Client: My target is an outer membrane lipoprotein-sorting protein from Flavobacteriales: MRTILFLLILSSANFFAQNLLNPKNSGINPKLIKNETSEAVWYAEKADTKIEIGTIITEIKKLNQSDLLIRTTVKMKQAPDAKWTDSTLVKISDFEPIYHSSYNVNRDMVLRSGKDKVTGYYLDKKSQKKEIIEIPATNYFDSSSYAMLIRYLPLKENYTAEISIFDYNPKSEKKGIMKAYILDTQKAEYNGKPVWMVKTNDDISNRSATTTYYIDTITRKIEKQDMDMAGRRMSLETIR

The starting binder is a nanobody: EVQLVESGGGLVQAGGSLRLSCVASGITLGDRNFAWYRQPPGNERDWVATILPRLDYYADSVKGRFTVSRDNAKNTLYLQMNSLEPEDTATYYCWDMQDFIWGQGTLVTVSS

A model of the two together, with the target as the first chain:
Amino acid sequence: MRTILFLLILSSANFFAQNLLNPKNSGINPKLIKNETSEAVWYAEKADTKIEIGTIITEIKKLNQSDLLIRTTVKMKQAPDAKWTDSTLVKISDFEPIYHSSYNVNRDMVLRSGKDKVTGYYLDKKSQKKEIIEIPATNYFDSSSYAMLIRYLPLKENYTAEISIFDYNPKSEKKGIMKAYILDTQKAEYNGKPVWMVKTNDDISNRSATTTYYIDTITRKIEKQDMDMAGRRMSLETIR
Amino acid sequence: EVQLVESGGGLVQAGGSLRLSCVASGITLGDRNFAWYRQPPGNERDWVATILPRLDYYADSVKGRFTVSRDNAKNTLYLQMNSLEPEDTATYYCWDMQDFIWGQGTLVTVSS
């Protein structure tokens, strides 16, 4: 009797926590989306030592009634002209991907989200080699929009999710559809503000890299990200 | 336990080339973030280059002449230095940005 009841309770809990999220069922609240520009400092960390690597400017902009631009520019502290810019275009209503470009001094990448495939290219600027991208894919979020997506999910205590994402890296064995995971969501406090602490990993890193997002419970702004990959610790701290 | 060991330094004439190696032990190179620094005689350490998984970038003074790379099979980082100038004379260090570990350095002397 005790063992049977326990299994039934776990089955019910797993049903609510096991939905694979994609644009058709994500449950995002588009009313939380507002135009904003934010700045974060990117640190490498060990013990009591913190070294600034660079800054990250994130722009979220409604281009029209249906389309959202997420643009992220990383500027390196020691070489400000060695910047990395991602521009990601999604539907406001459900975060369905439209377009993603990622540019830096080493390579350019473009992804175009079609009905049943992702097309585009990857240009290695050192070798001048261009690879054409054409990968069957449906029902996914673009991996570069993931942090913004999390802000607009129905976050609550103990919220978990599996999330369908698309990622492309020519040097990776894994290309195309894979998963990101919200492992745990808890209320906490950060710099006197109530935040959601959202702990994640993903298939891009074979679940070896963990990111914890600190999201203001009211504005849904990301105040901090802690990243840990096999003892490698980095953080992004929002300063405006 | 974690160590970085530089080698490949030496005396070279201006216009010449050298390749420095940084062999890691006690860690797997993988996708870790590393940097090269140099310390000219009597001066502070100056940043030379940084290696991230998807971006490498250089100080203005070495851009176009120096190239960084990694060989994960040999657990080794490289700094290829071409068109060397007397101003490149320094002790060169590799630095693990994750564990904040420095190598012992290798001396490069560029003569006129």

Where does it sit?

Consultant: On target strands and loops, where a hydrophobic patch including Trp42, Ile51, Met76 and Trp84 is accompanied by basic Lys46, Arg107, Lys126 and Arg232. All structures and outcomes here are computed, not measured. Numbering is sequential along each chain rather than by antibody convention.

Client: What do the edits R32Q and L52E do?

Consultant: Binder Arg32 rests against target Arg232, and Leu52 against target Trp42 and Met76. Predicted affinity decreases. No reliable pose emerges, but burying glutamate in a hydrophobic patch is plausibly costly.

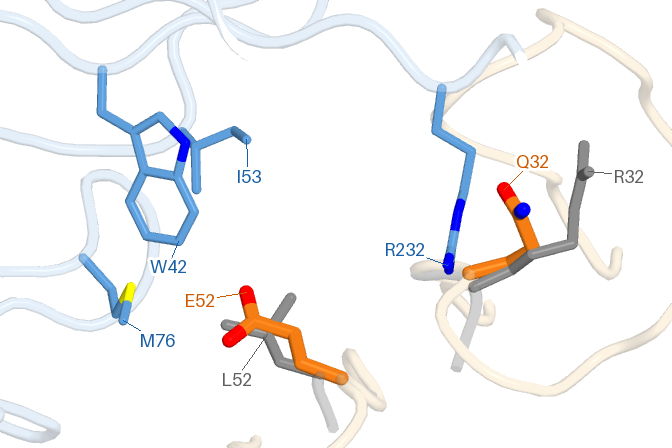
L52E and R32Q are overlaid on the earlier pose near target Trp42, Met76 and Arg232, with old side chains gray, new ones orange and target residues blue. Only one of the repeated predictions is pictured each time, with dashes for its possible hydrogen bonds; the text counts only contacts that most of the models share.

Client: And L52V, L55P and D99T?

Consultant: Leu52 touches target Trp42 and Met76, Leu55 meets target Met76 and Asn104, and Asp99 forms a salt bridge with target Lys46. This candidate is predicted to be deleterious. Its placement is uncertain, so contacts cannot explain why.

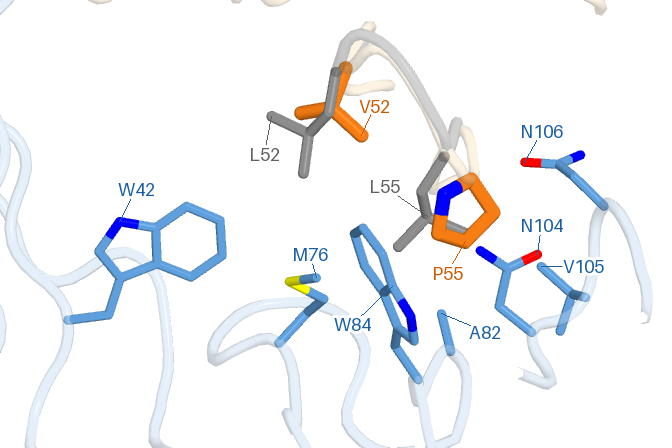
L55P and L52V are overlaid on the earlier pose near target Trp42, Met76 and Asn104.

Client: What about R32D with R54M?

Consultant: Arg32 touches target Arg232, while Arg54 lies against target Trp84 and makes a backbone hydrogen bond with target Asn104. The pair is predicted to be neutral, so the starting design remains the current lead. Asp32 gains a salt bridge to Arg232; Met54 keeps the backbone bond but loses Trp84. The effects may cancel.

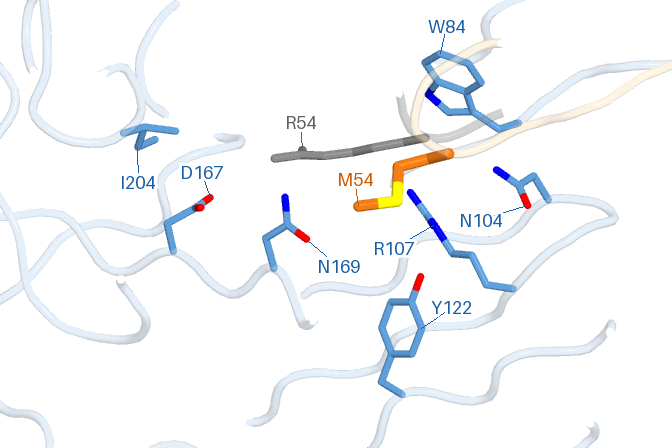
R54M is shown with target Trp84, Asn104 and Arg107.

Client: And R32D with R54D?

Consultant: These replace the same arginines, which contact target Arg232, Trp84 and Asn104. Predicted affinity increases, making this the current lead. Asp32 again pairs with Arg232, and Asp54 adds a salt bridge to target Arg107. Only position 54 differs from the previous candidate, so aspartate earns the credit over methionine, probably through charge complementarity.

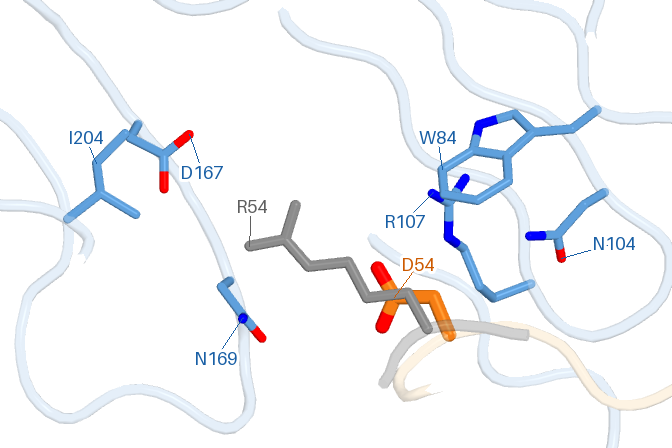
R54D is shown among target Trp84, Asn104 and Arg107.

Client: How do L52F, P53I and D99Q fare?

Consultant: Leu52 now only grazes target Trp42 and Met76, Pro53 has a backbone hydrogen bond with target Lys171, and Asp99 pairs with target Lys46. The modelled interaction gets stronger, and all three carry forward. Phe52 fits against target Trp42, Ile53 and Met76, while the binder's Ile53 meets target Trp42 and Trp84. Gln99 hydrogen-bonds to Lys46 without the salt bridge. Fuller hydrophobic coverage likely helps.

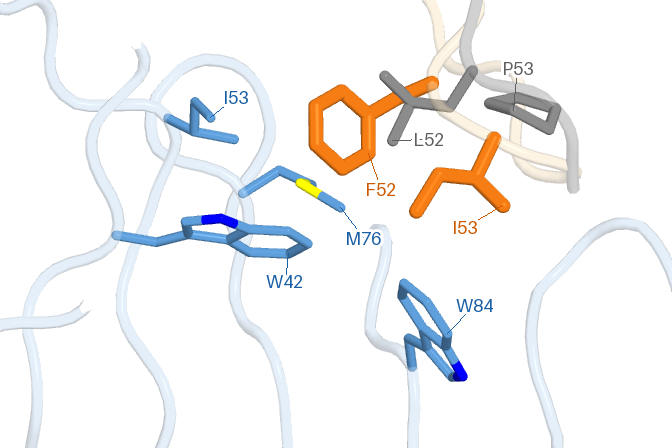
L52F and P53I appear beside target Trp42, Ile53, Met76 and Trp84.

Client: What happens with L29I and L55F?

Consultant: Leu29 brushes target Arg232, and Leu55 sits against target Met76 and Asn104. Predicted affinity decreases sharply. There is no dependable pose, though a rigid ring may fit poorly at position 55.

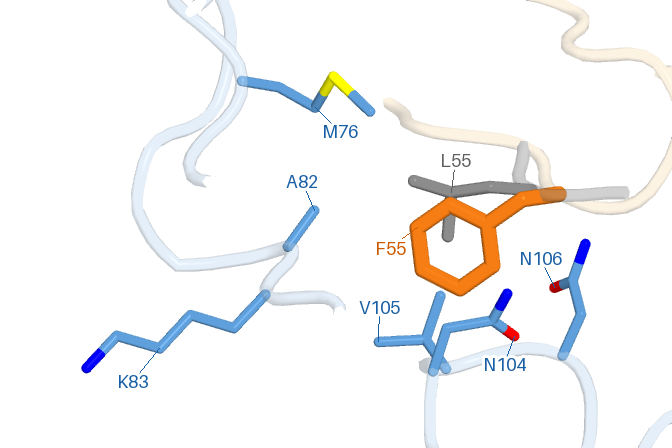
L55F is overlaid on the earlier pose near target Met76, Asn104 and Val105.

Client: And D56T, Q98F and F100I?

Consultant: Asp56 bonds with target Asn106 and Lys126, Gln98 touches target Arg232, and Phe100 covers target Ala44, Glu45, Lys46, Thr49 and Ile51. This candidate is far inferior by the score. It cannot be placed confidently, leaving the cause open.

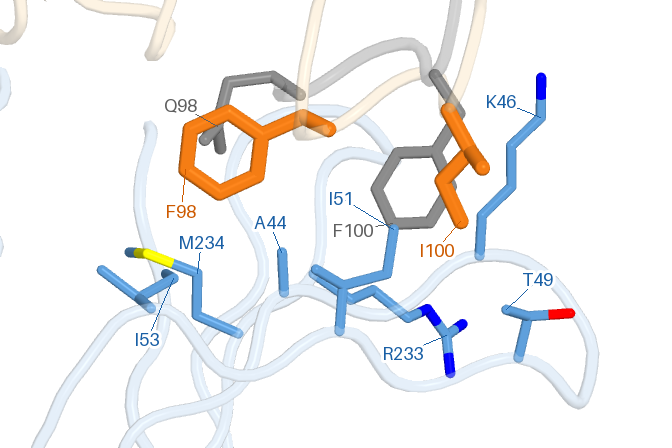
F100I and Q98F are shown with target Ala44, Lys46, Ile51 and Met234.

Client: What of L29I, I53G, D54E and Q98F?

Consultant: Leu29 skims target Arg232, and Gln98 leans on it. Binder Ile53 contacts target Trp42 and Trp84, and Asp54 bonds with target Asn104, Asn106 and Arg107. The set is expected to reduce affinity. Glu54 keeps those bonds and Phe98 adds target Ala44 and Met234, but Gly53 leaves both tryptophans and binder Leu55 loses target Met76. The lost packing may outweigh the gains.

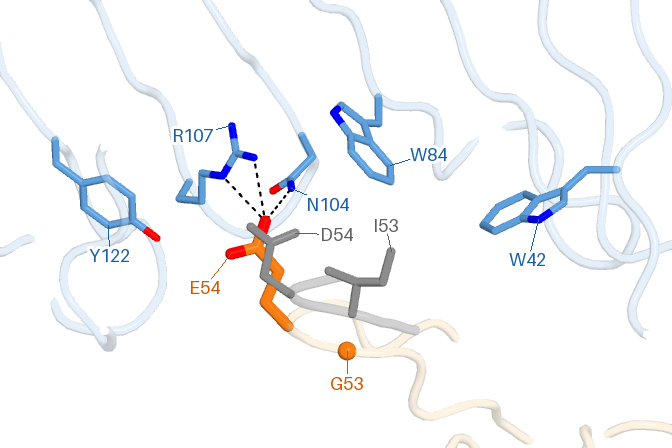
D54E and I53G appear with target Trp42, Trp84, Asn104 and Arg107.

Client: How about G30S, Y57L, M97I and F100I?

Consultant: Gly30 has no lasting contact, Tyr57 touches target Met76, Ala79 and Ala82, and Met97 grazes target Ala44 and Ile53. Phe100 covers the target patch around Lys46 and Ile51. The combination is predicted to be beneficial and becomes the current lead. Ser30 stays free and Ile97 marginal, while Leu57 and Ile100 keep most of the old contacts. Binder Phe52 and Leu55 take over target Trp84 from binder Ile53, so the interface may settle differently, but no single edit explains the gain.

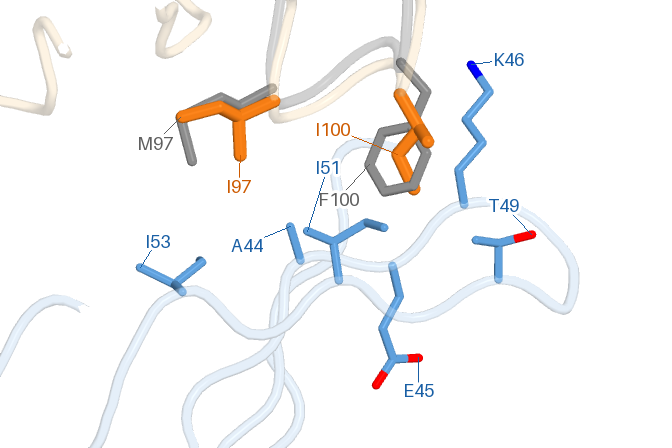
F100I and M97I are shown near target Ala44, Lys46, Thr49 and Ile51.

Client: What do D56T and I100L do?

Consultant: Asp56 pairs with target Lys126, and Ile100 lies along target Glu45, Lys46, Thr49 and Ile51. The modelled interaction gets weaker. Thr56 trades the salt bridge for hydrogen bonds with target Asn106, and Leu100 loses Glu45. Either change could contribute.

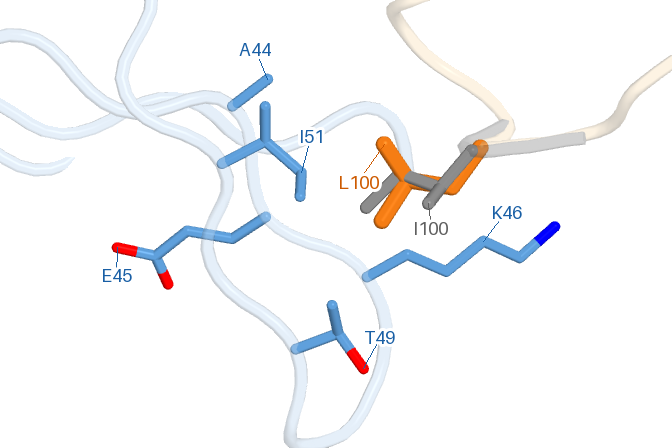
I100L appears beside target Glu45, Lys46, Thr49 and Ile51.

Client: And L55F with D56Y?

Consultant: Leu55 nestles against target Trp84, Asn104 and Val105, and Asp56 pairs with target Lys126. These edits are expected to reduce affinity greatly. Phe55 touches target Met76, Trp84 and Asn104, Tyr56 exchanges the salt bridge for target Asn106, and binder Phe52 loses Trp84. Both candidates containing L55F fall steeply, suggesting crowding, although neither isolates it.

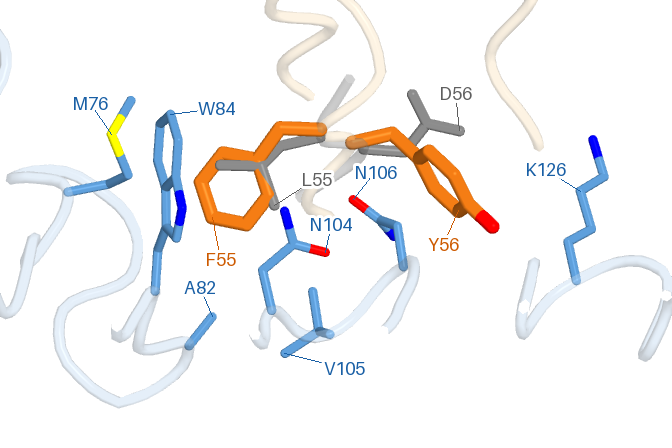
L55F and D56Y are shown with target Met76, Trp84, Asn106 and Lys126.

Client: What about L29I, S30K and D56T?

Consultant: Binder Leu29 and Ser30 have no persistent partner; Asp56 has its bridge to target Lys126. Predicted affinity is essentially unchanged, and the current lead stays. Ile29 and Lys30 remain unengaged, while Thr56 again bonds with target Asn106. That exchange seems tolerable, hinting that I100L accounts for the earlier loss alongside D56T.

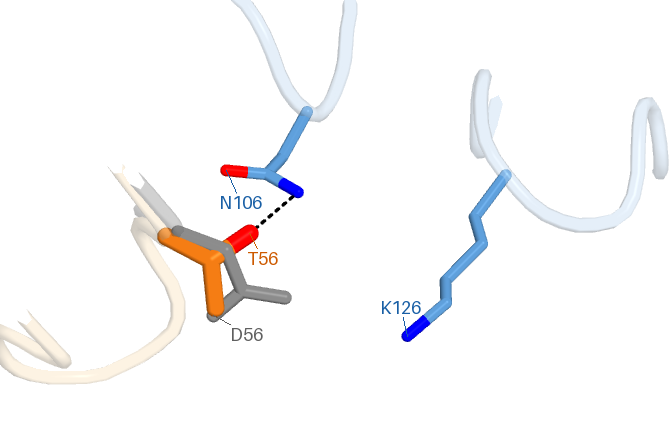
D56T appears with target Asn106 and Lys126.

Client: How do T28S, N33Y and Q98F fare?

Consultant: Thr28 grazes target Arg232, Asn33 grazes target Met234, and Gln98 rests on Arg232. This candidate is superior by the score and becomes the current lead. Ser28 and Tyr33 make only glancing contacts, but Phe98 spreads across target Ala44, Arg232 and Met234, and binder Ile97 settles onto target Ala44 and Ile51. The ring plausibly helps, though its presence in two losing candidates suggests that context matters.

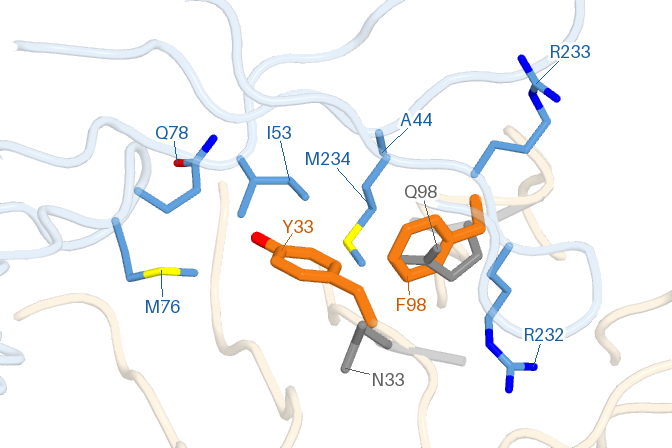
Q98F and N33Y are shown near target Ala44, Met76, Arg232 and Met234.

Client: And D31L, D54A and I97L?

Consultant: Asp31 brushes target Arg232, Asp54 bonds with target Asn104, Asn106 and Arg107, and Ile97 touches target Ala44 and Ile51. The modelled interaction gets much weaker. Leu31 lies against Arg232 and Leu97 adds target Ile53, but Ala54 retains only the backbone bond with Asn106. Losing the carboxylate probably outweighs the extra packing.

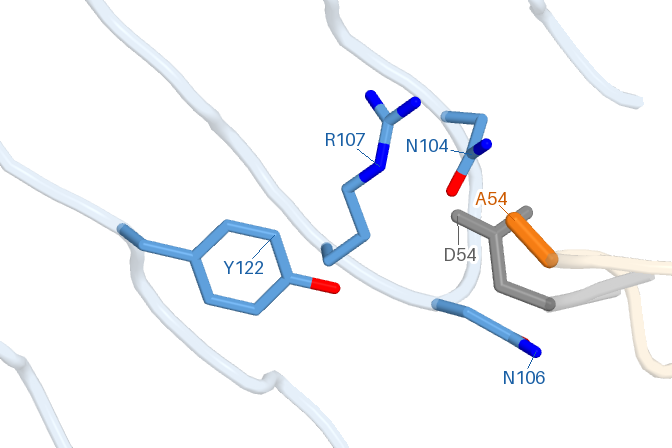
D54A appears beside target Asn104, Asn106 and Arg107.

Client: Which design is best overall?

Consultant: The current lead, carrying T28S, G30S, R32D, N33Y, L52F, P53I, R54D, Y57L, M97I, Q98F, D99Q and F100I. Its predicted affinity is far above the start's, and its interface is confidently modelled. Its sequence is: EVQLVESGGGLVQAGGSLRLSCVASGISLSDDYFAWYRQPPGNERDWVATIFIDLDLYADSVKGRFTVSRDNAKNTLYLQMNSLEPEDTATYYCWDIFQIIWGQGTLVTVSS

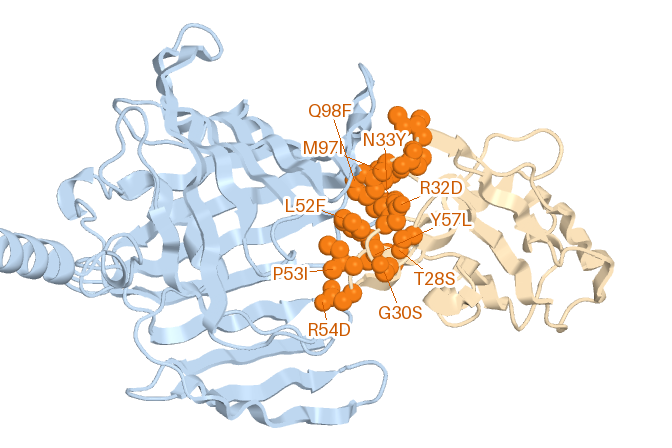
The final complex shows the target in pale blue and the binder in pale orange, with side chains that differ from the start as orange spheres.

Client: So what does this target want from a binder?

Consultant: The predictions most clearly favor aspartate at binder position 54, facing target Arg107 and Asn104. Around it in CDR2, they favor hydrophobic Phe52, Ile53, Leu55 and Leu57 near target Trp42, Met76 and Trp84. In CDR3, they favor Trp95, Ile97 and Ile100 against target Ile51, Phe98 across target Ala44, Arg232 and Met234, and a hydrogen-bonding Gln99 at target Lys46. Binder position 56 appears to accept aspartate or threonine.

They disfavor candidates with charge at binder position 52, glycine at 53, alanine at 54, phenylalanine or proline at 55, or leucine at 100, though these lessons come from grouped edits. Combinations need their own assessment: D56T, Q98F and F100I each appear in a neutral or improved candidate, yet together on an earlier lead they are predicted to be strongly deleterious.